# Shaping a minibinder for an ATP-binding protein

The target is an ATP-binding protein with this sequence: MATVELRFSALPEHVRTARLVAAAVARRAGVDESVLDEVRLAVGEACSRAVGLHQRGGITGTVRVALKDEEKRFLIEVEDEAGPATAPAHAAAEGADPDEDTLGLAVITGLVEDLEVADGAEGGVIRMSWPVSVDAVTV

The starting design is an 85-residue minibinder: MKKEDVIRFPPSFDADDIEFIIEQILLAFDAKGLDSLSIFLDEDALIVQDDKGNIFRFSYEFLEDLAKNDDKEYIFELLEDFFNQ

Predicted starting complex, target first:
Amino acid sequence: MATVELRFSALPEHVRTARLVAAAVARRAGVDESVLDEVRLAVGEACSRAVGLHQRGGITGTVRVALKDEEKRFLIEVEDEAGPATAPAHAAAEGADPDEDTLGLAVITGLVEDLEVADGAEGGVIRMSWPVSVDAVTV
Amino acid sequence: MKKEDVIRFPPSFDADDIEFIIEQILLAFDAKGLDSLSIFLDEDALIVQDDKGNIFRFSYEFLEDLAKNDDKEYIFELLEDFFNQ
Repeated sequence: MATVELRFSALPEHVRTARLVAAAVARRAGVDESVLDEVRLAVGEACSRAVGLHQRGGITGTVRVALKDEEKRFLIEVEDEAGPATAPAHAAAEGADPDEDTLGLAVITGLVEDLEVADGAEGGVIRMSWPVSVDAVTV
Repeated sequence: MKKEDVIRFPPSFDADDIEFIIEQILLAFDAKGLDSLSIFLDEDALIVQDDKGNIFRFSYEFLEDLAKNDDKEYIFELLEDFFNQ
């Protein structure tokens, strides 16, 4: 399956469509039907977080979602353009409600197999994965 | 020109139909044999770009009309034709 990159301007209206695109790609990658609601919800939370960072920080760039079929895992990365954690956009977002940011990440943790929060080239990256059916090989 | 025809996914274009039409786009794109695609969400259209720089624009209104079609082979063939332009 082709690697998919999704990009959208930081508007709440696009989060709904991003969830649906992600679910469609996940299904084609072999993610089980019983997990697709979790994919939709996790992508929704991660994208809403990224949109919030852009809007509070006055950032006009796009949110990026990379959807990668890694044979035994389906990986979704949501990247914002808010810069490193010390950048003003992050300070503005964290200053608003640090407890809400922690709660959002906790929600995502409950929806995914693995969650990683990292720094990317343009800003923060939320990296999420789900298992895909394996034939004879474990982990 | 009808005002209802514009801009946003109308209420009748539900989430299942949206996921379905996206899956058909992905299927038709995979048949083209390219390794990657980029999707950009515009205000009134979904824009698909392949790794050679070709750009395909699908208005949300067009996608809604297409999702109403019962003939899956027609949908796939139409999308495949778009990608072979």

The binder's first strand pairs with the target's edge strand at T3, E5 and R7. Its second helix lies against a target helix, covering L20, V21, A24 and V25 and forming salt bridges with R27, R28 and R40. All structures and outcomes here are a model's predictions, plausible but never measured.

## Round 1

What happens with F to W at position 29, in the binder's second helix, and L to T at position 41, in its first strand? The design ranks far lower than the start.

Binder L41 nestles among target L6, F8, H14 and T17. Threonine keeps the backbone hydrogen bond to target R7 but loses L6 and F8, probably being too short and polar. Binder W29 only grazes target A2, though it may share the blame.

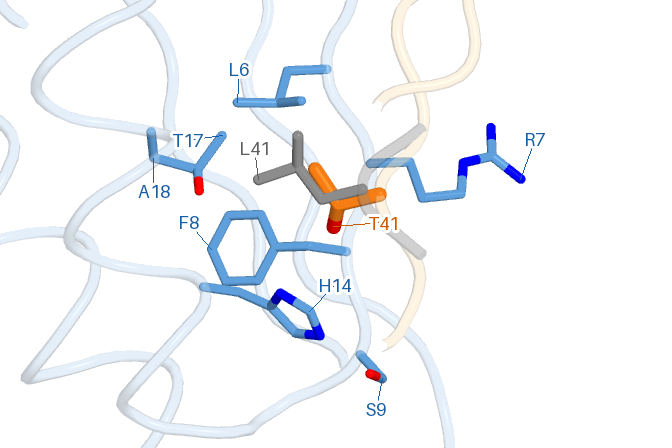
L to T at position 41 near target L6, F8, H14 and T17, with the old side chain gray, the new one orange and the target blue. Dashes in these pictures mark polar contacts in a single prediction; a bond that most other predictions lack is treated as absent in the text.

## Round 2

How do E to D at position 19 and L to M at position 27, both in the second helix, fare? They give a poorer predicted binder than the start.

Binder E19 forms salt bridges with target R27 and R40. Aspartate still touches target L20 but loses the bridges, suggesting that reach matters as well as charge. Binder position 27 brushes target R28 either way.

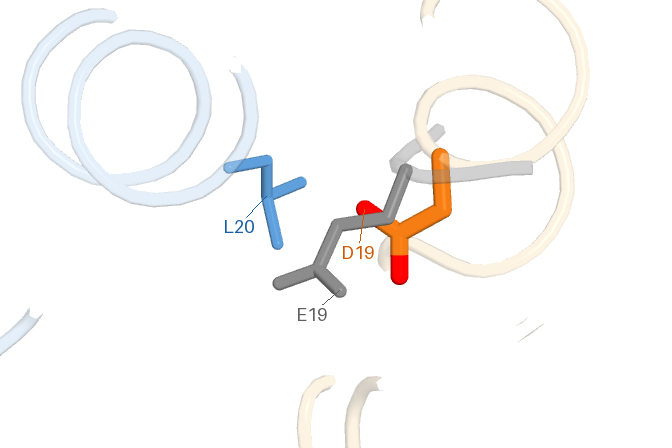
E to D at position 19 beside target L20, with the old binder laid onto the new pose.

## Round 3

What about E to V at position 19 with L to Y at position 41? By the model, binding becomes less likely.

Uncharged valine touches target T17 and L20 but cannot bridge to the arginines. The bulky tyrosine meets target F8 and H14, giving up L6, T17 and the bond to R7. The pose shifts, and binder L26 leaves target A24 and V25. Either replacement could be responsible.

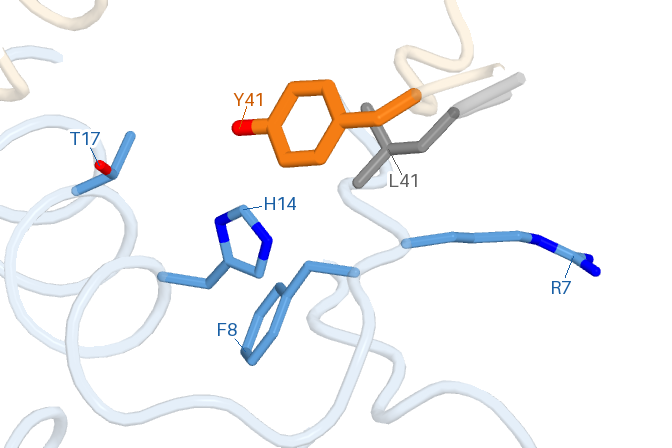
L to Y at position 41 near target F8 and H14, with the old binder laid onto the new pose.

## Round 4

What follows from S to I at position 38 and I to V at position 39, neighbors in the first strand? The design ranks higher than the start and becomes the running best, carrying both forward.

Serine hardly reaches target E5, whereas isoleucine rests against R7, whose long stem offers nonpolar surface. Binder V39 loses target V4 but keeps L6 and the backbone bonds to E5 and R7. Binder L41 trades target L6 for A18. The contact with R7 may help, but neither replacement is tested alone.

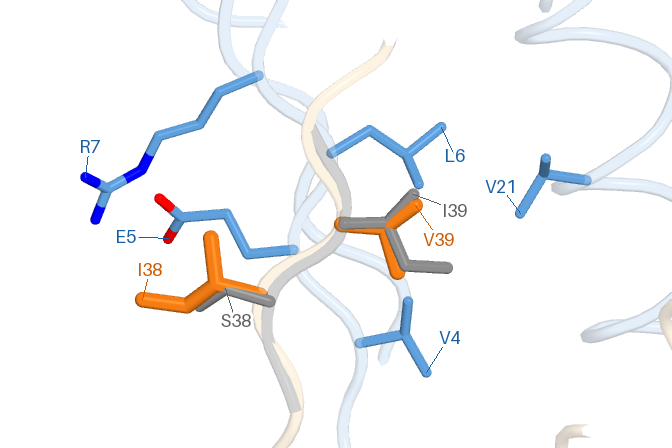
S to I at position 38 and I to V at position 39, opposite target V4, E5, L6 and R7.

## Round 5

How does the running best take E to R at position 19 and E to I at position 43, in a loop? The result is expected to be a much weaker binder.

Arginine lies along target L20, V21 and A24, but the bridges to R27 and R40 vanish and the pose shifts. A positive charge probably sits badly near those arginines. Binder position 43 loses only a faint contact with target H14.

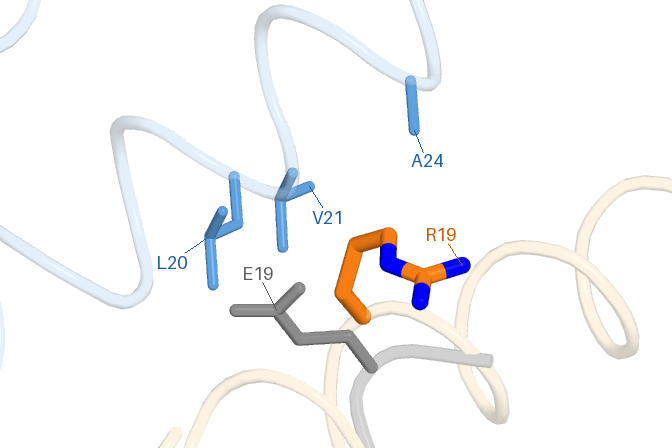
E to R at position 19 near target L20, V21 and A24, with the old binder laid onto the new pose.

## Round 6

Do L to K at position 27 and E to S at position 43 make a difference? The ranking is about level, and the running best stays.

Lysine leans on target R28 as leucine does, presumably through its carbon chain. Serine skims target E13 and H14. Both binder positions appear to tolerate some variation.

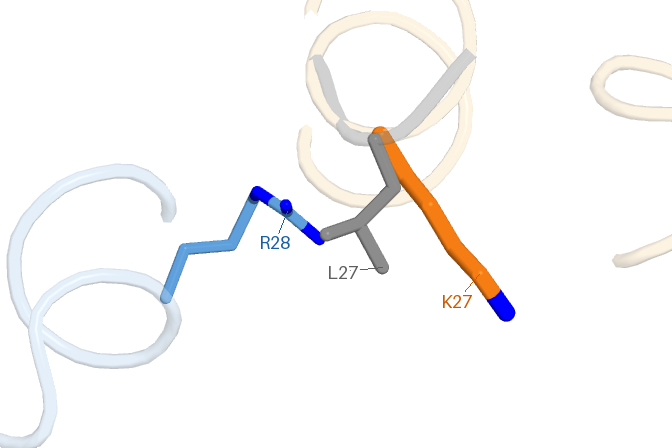
L to K at position 27 beside target R28.

## Round 7

What comes of L to V at position 34, in a loop, and F to P at position 40, in the first strand? This design is far less likely to bind, by the model.

In the running best, binder L34 grazes target A2 and binder F40 lies against target R7. The variant cannot be placed reliably, so its contacts are unknown. Proline lacks a backbone NH and restricts backbone shape, so it may disrupt the pairing strand.

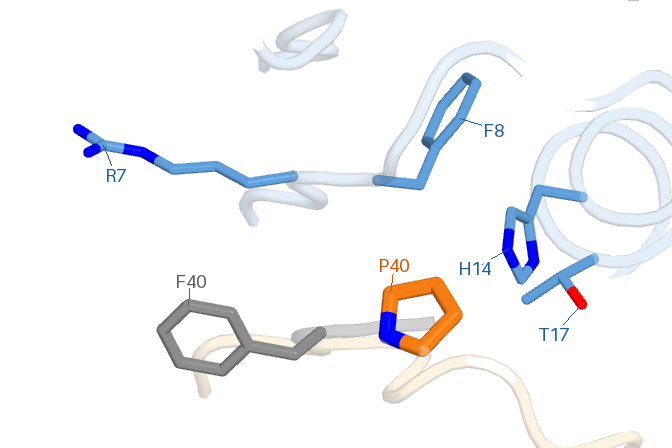
F to P at position 40, with target R7, F8, H14 and T17.

## Round 8

Where do F to I at position 13 and D to E at position 42, both in loops, lead? They yield a better predicted binder, the new running best, and both are kept.

Binder position 13 makes no lasting target contact before or after, and position 42 just brushes target H14 in either form. Elsewhere, binder R8 gains contact with target E13, and binder D16 bridges to target R27. The effect may be indirect, since the replaced residues' own contacts do not explain it.

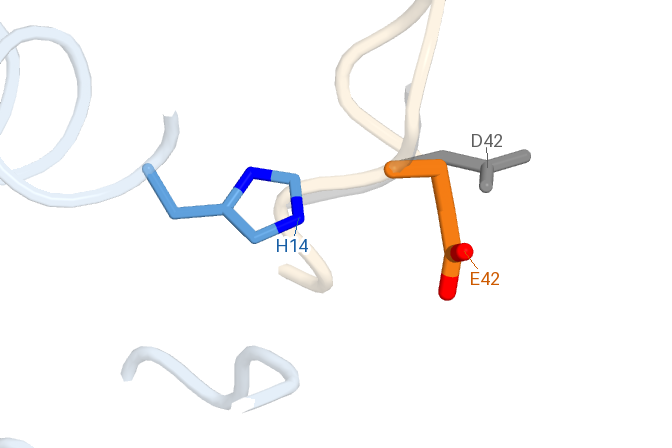
D to E at position 42 near target H14.

## Round 9

What do S to T at position 36, in the first strand, and Y to N at position 60, in the third helix, do? The design ranks lower than the running best.

Position 36 stays in light contact with target A2 and T3. Binder Y60 rests on target T17, which the smaller asparagine no longer holds, a plausible cost. Binder E43 also comes close to target E13, pairing like charges.

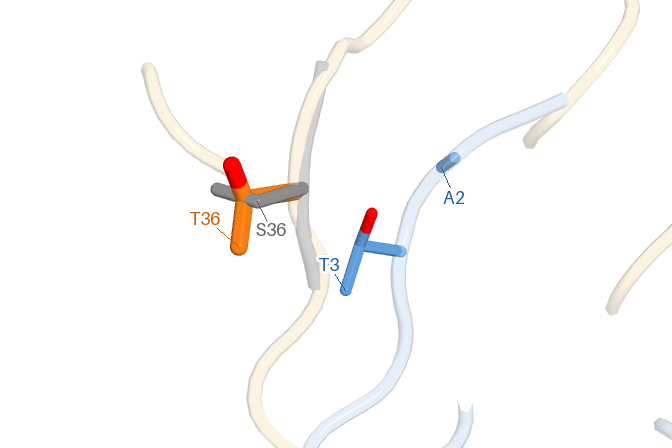
S to T at position 36 beside target A2 and T3.

## Round 10

And R to S at position 8, in the first helix, with L to D at position 37, in the first strand? A weaker binder is expected.

Serine gives up binder R8's salt bridge with target E13 and its hydrogen bond to R16. Aspartate, a poor strand former, keeps the backbone bond to target E5 but loses that to T3. Binder D30 also lets go of target A2, so this end of the pairing may be fraying.

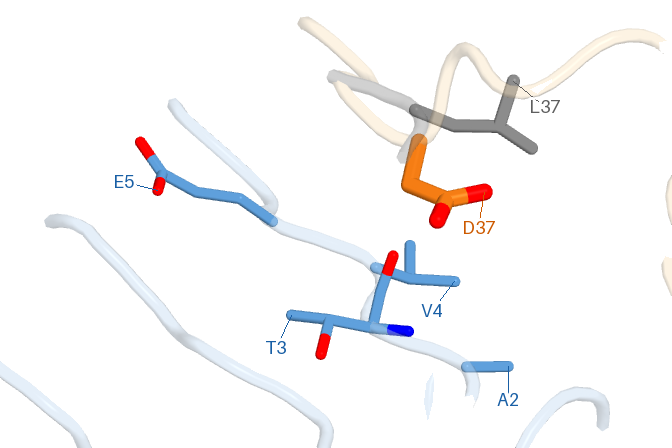
L to D at position 37 opposite target A2, T3, V4 and E5.

## Round 11

How do I to M at position 38 and L to V at position 46, in the second strand, compare with the running best? They make a poorer predicted binder.

Methionine touches target E5 as well as R7, but lacks the branching near the backbone that suits isoleucine to strands. Binder L46 reaches target V21, while the shorter valine only skims T17. Either difference could matter.

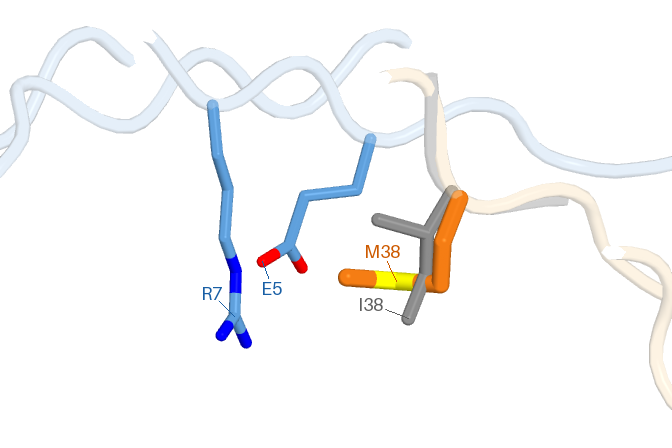
I to M at position 38 beside target E5 and R7.

## Round 12

What is the effect of D to A at position 30, in the second helix, and L to I at position 41? By the model, binding is about as likely as before, and neither is kept.

Alanine loses the salt bridge with target R28 and the hydrogen bond to A2. Isoleucine retains target R7, F8, T17 and A18 and adds L6 and H14. Either binder D30 contributes little or the isoleucine offsets its loss.

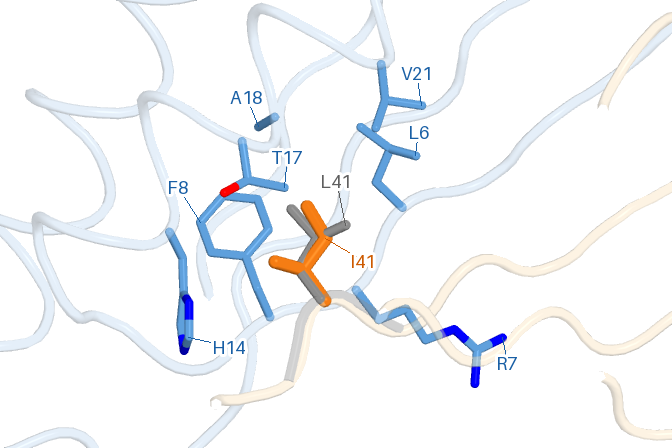
L to I at position 41 among target L6, F8, H14, T17 and A18.

## Round 13

What if E to D at position 23, in the second helix, accompanies L to E at position 41? The design falls far down the ranking.

Binder position 23 moves from touching target R27 to bridging with R28. Glutamate at 41 hydrogen-bonds to target H14 and T17 but loses F8, A18 and the backbone bond to R7. Putting a charge into this largely nonpolar patch is the likelier problem.

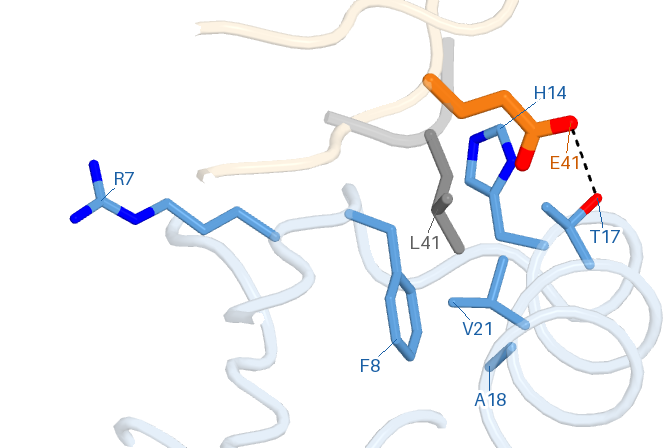
L to E at position 41 near target F8, H14, T17 and A18.

## Round 14

How about R to T at position 8 and D to K at position 35, in a loop? Predicted binding is essentially unchanged, and the running best stands.

Threonine loses the bridge to target E13 and only grazes R16. Lysine preserves the backbone bond to target T3 despite the reversed charge. Binder R8 therefore seems dispensable, which points toward position 37 in round 10.

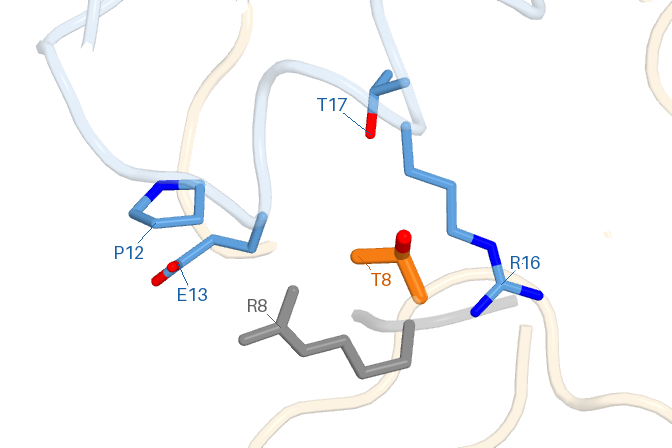
R to T at position 8 near target E13 and R16.

## Round 15

What results from I to T at position 22, in the second helix, and I to L at position 38? The model finds this design less likely to bind.

Binder I22 covers target L20, V21 and A24. The smaller, polar threonine loses L20 and probably suits this greasy surface less. Leucine, like methionine earlier, touches target E5 and R7 but lacks branching next to the backbone, so it may contribute too.

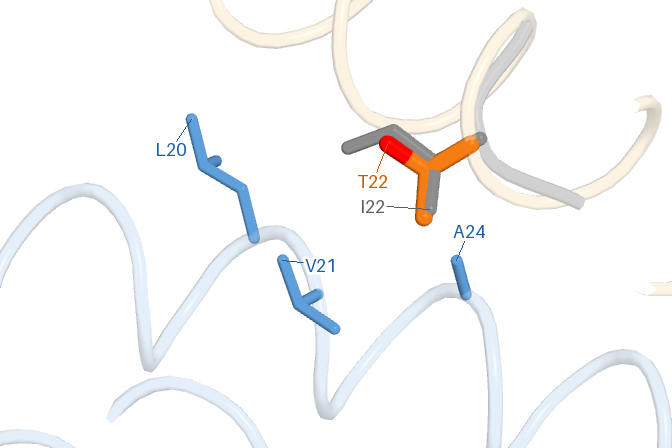
I to T at position 22 against target L20, V21 and A24.

## Round 16

Do A to S at position 15 and L to F at position 26, both in the second helix, move the prediction? The design ranks about the same and is not adopted.

Position 15 remains at the fringe of target L20. Phenylalanine keeps target V25 and exchanges A24 for V4, V21 and R28. The ring apparently fits, though its wider reach brings no net gain here.

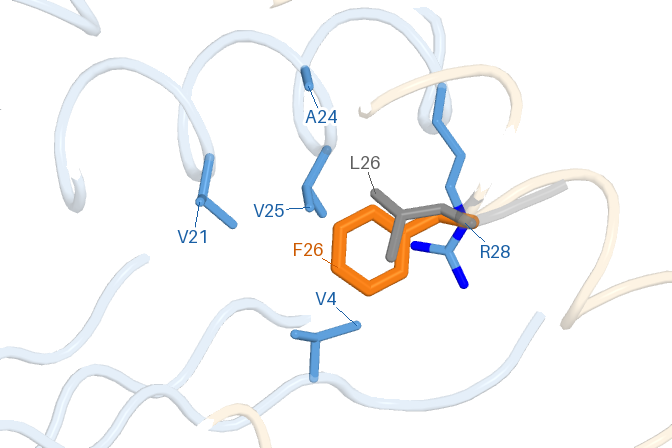
L to F at position 26 among target V4, V21, A24, V25 and R28.

## Round 17

What do L to G at position 37 and F to W at position 40 bring? They produce a far poorer predicted binder.

Glycine keeps the backbone bonds to target T3 and E5, and tryptophan lies against R7 as phenylalanine does, so these contacts do not explain the drop. Glycine's flexibility may destabilize the strand, or tryptophan may be too bulky. Binder D16 also loses its bridges to target R27 and R40.

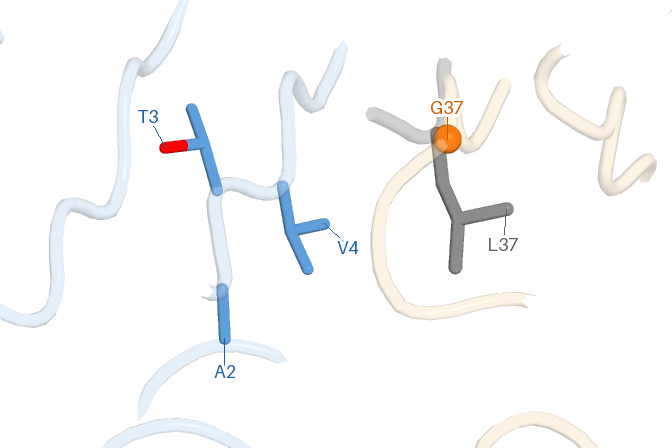
L to G at position 37 opposite target A2, T3 and V4.

## What the target wants

The best design overall comes from round 8 and carries I13, I38, V39 and E42. It ranks higher than the start, with a confidently predicted interface: MKKEDVIRFPPSIDADDIEFIIEQILLAFDAKGLDSLIVFLEEDALIVQDDKGNIFRFSYEFLEDLAKNDDKEYIFELLEDFFNQ

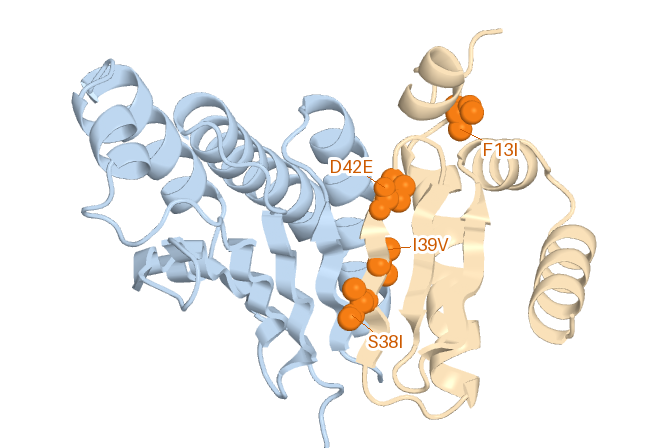
The whole final complex, with the target pale blue, the binder pale orange and side chains that differ from the start as orange spheres.

Since replacements come in pairs, the lessons for single positions are inferences. The predictions favor a binder strand from position 35 to 41 that pairs with target T3, E5 and R7, with L37, I38, V39 and F40 along it. Position 41 suits leucine or isoleucine, facing target F8, T17 and A18.

Against the target helix, they favor glutamate at binder position 19, long enough to reach target R27 and R40. Nonpolar side chains cover target L20 to V25: isoleucine at binder position 22, leucine or phenylalanine at 26, and leucine at 46. Binder Y60 adds contact with target T17, while positions 8, 27 and 35 appear more forgiving.

The predictions count against proline or glycine in the pairing strand, aspartate at 37, and polar, charged or bulky residues at 41. They also disfavor shortening, neutralizing or reversing the acidic side chain at 19, and shrinking the side chains at 22, 46 and 60.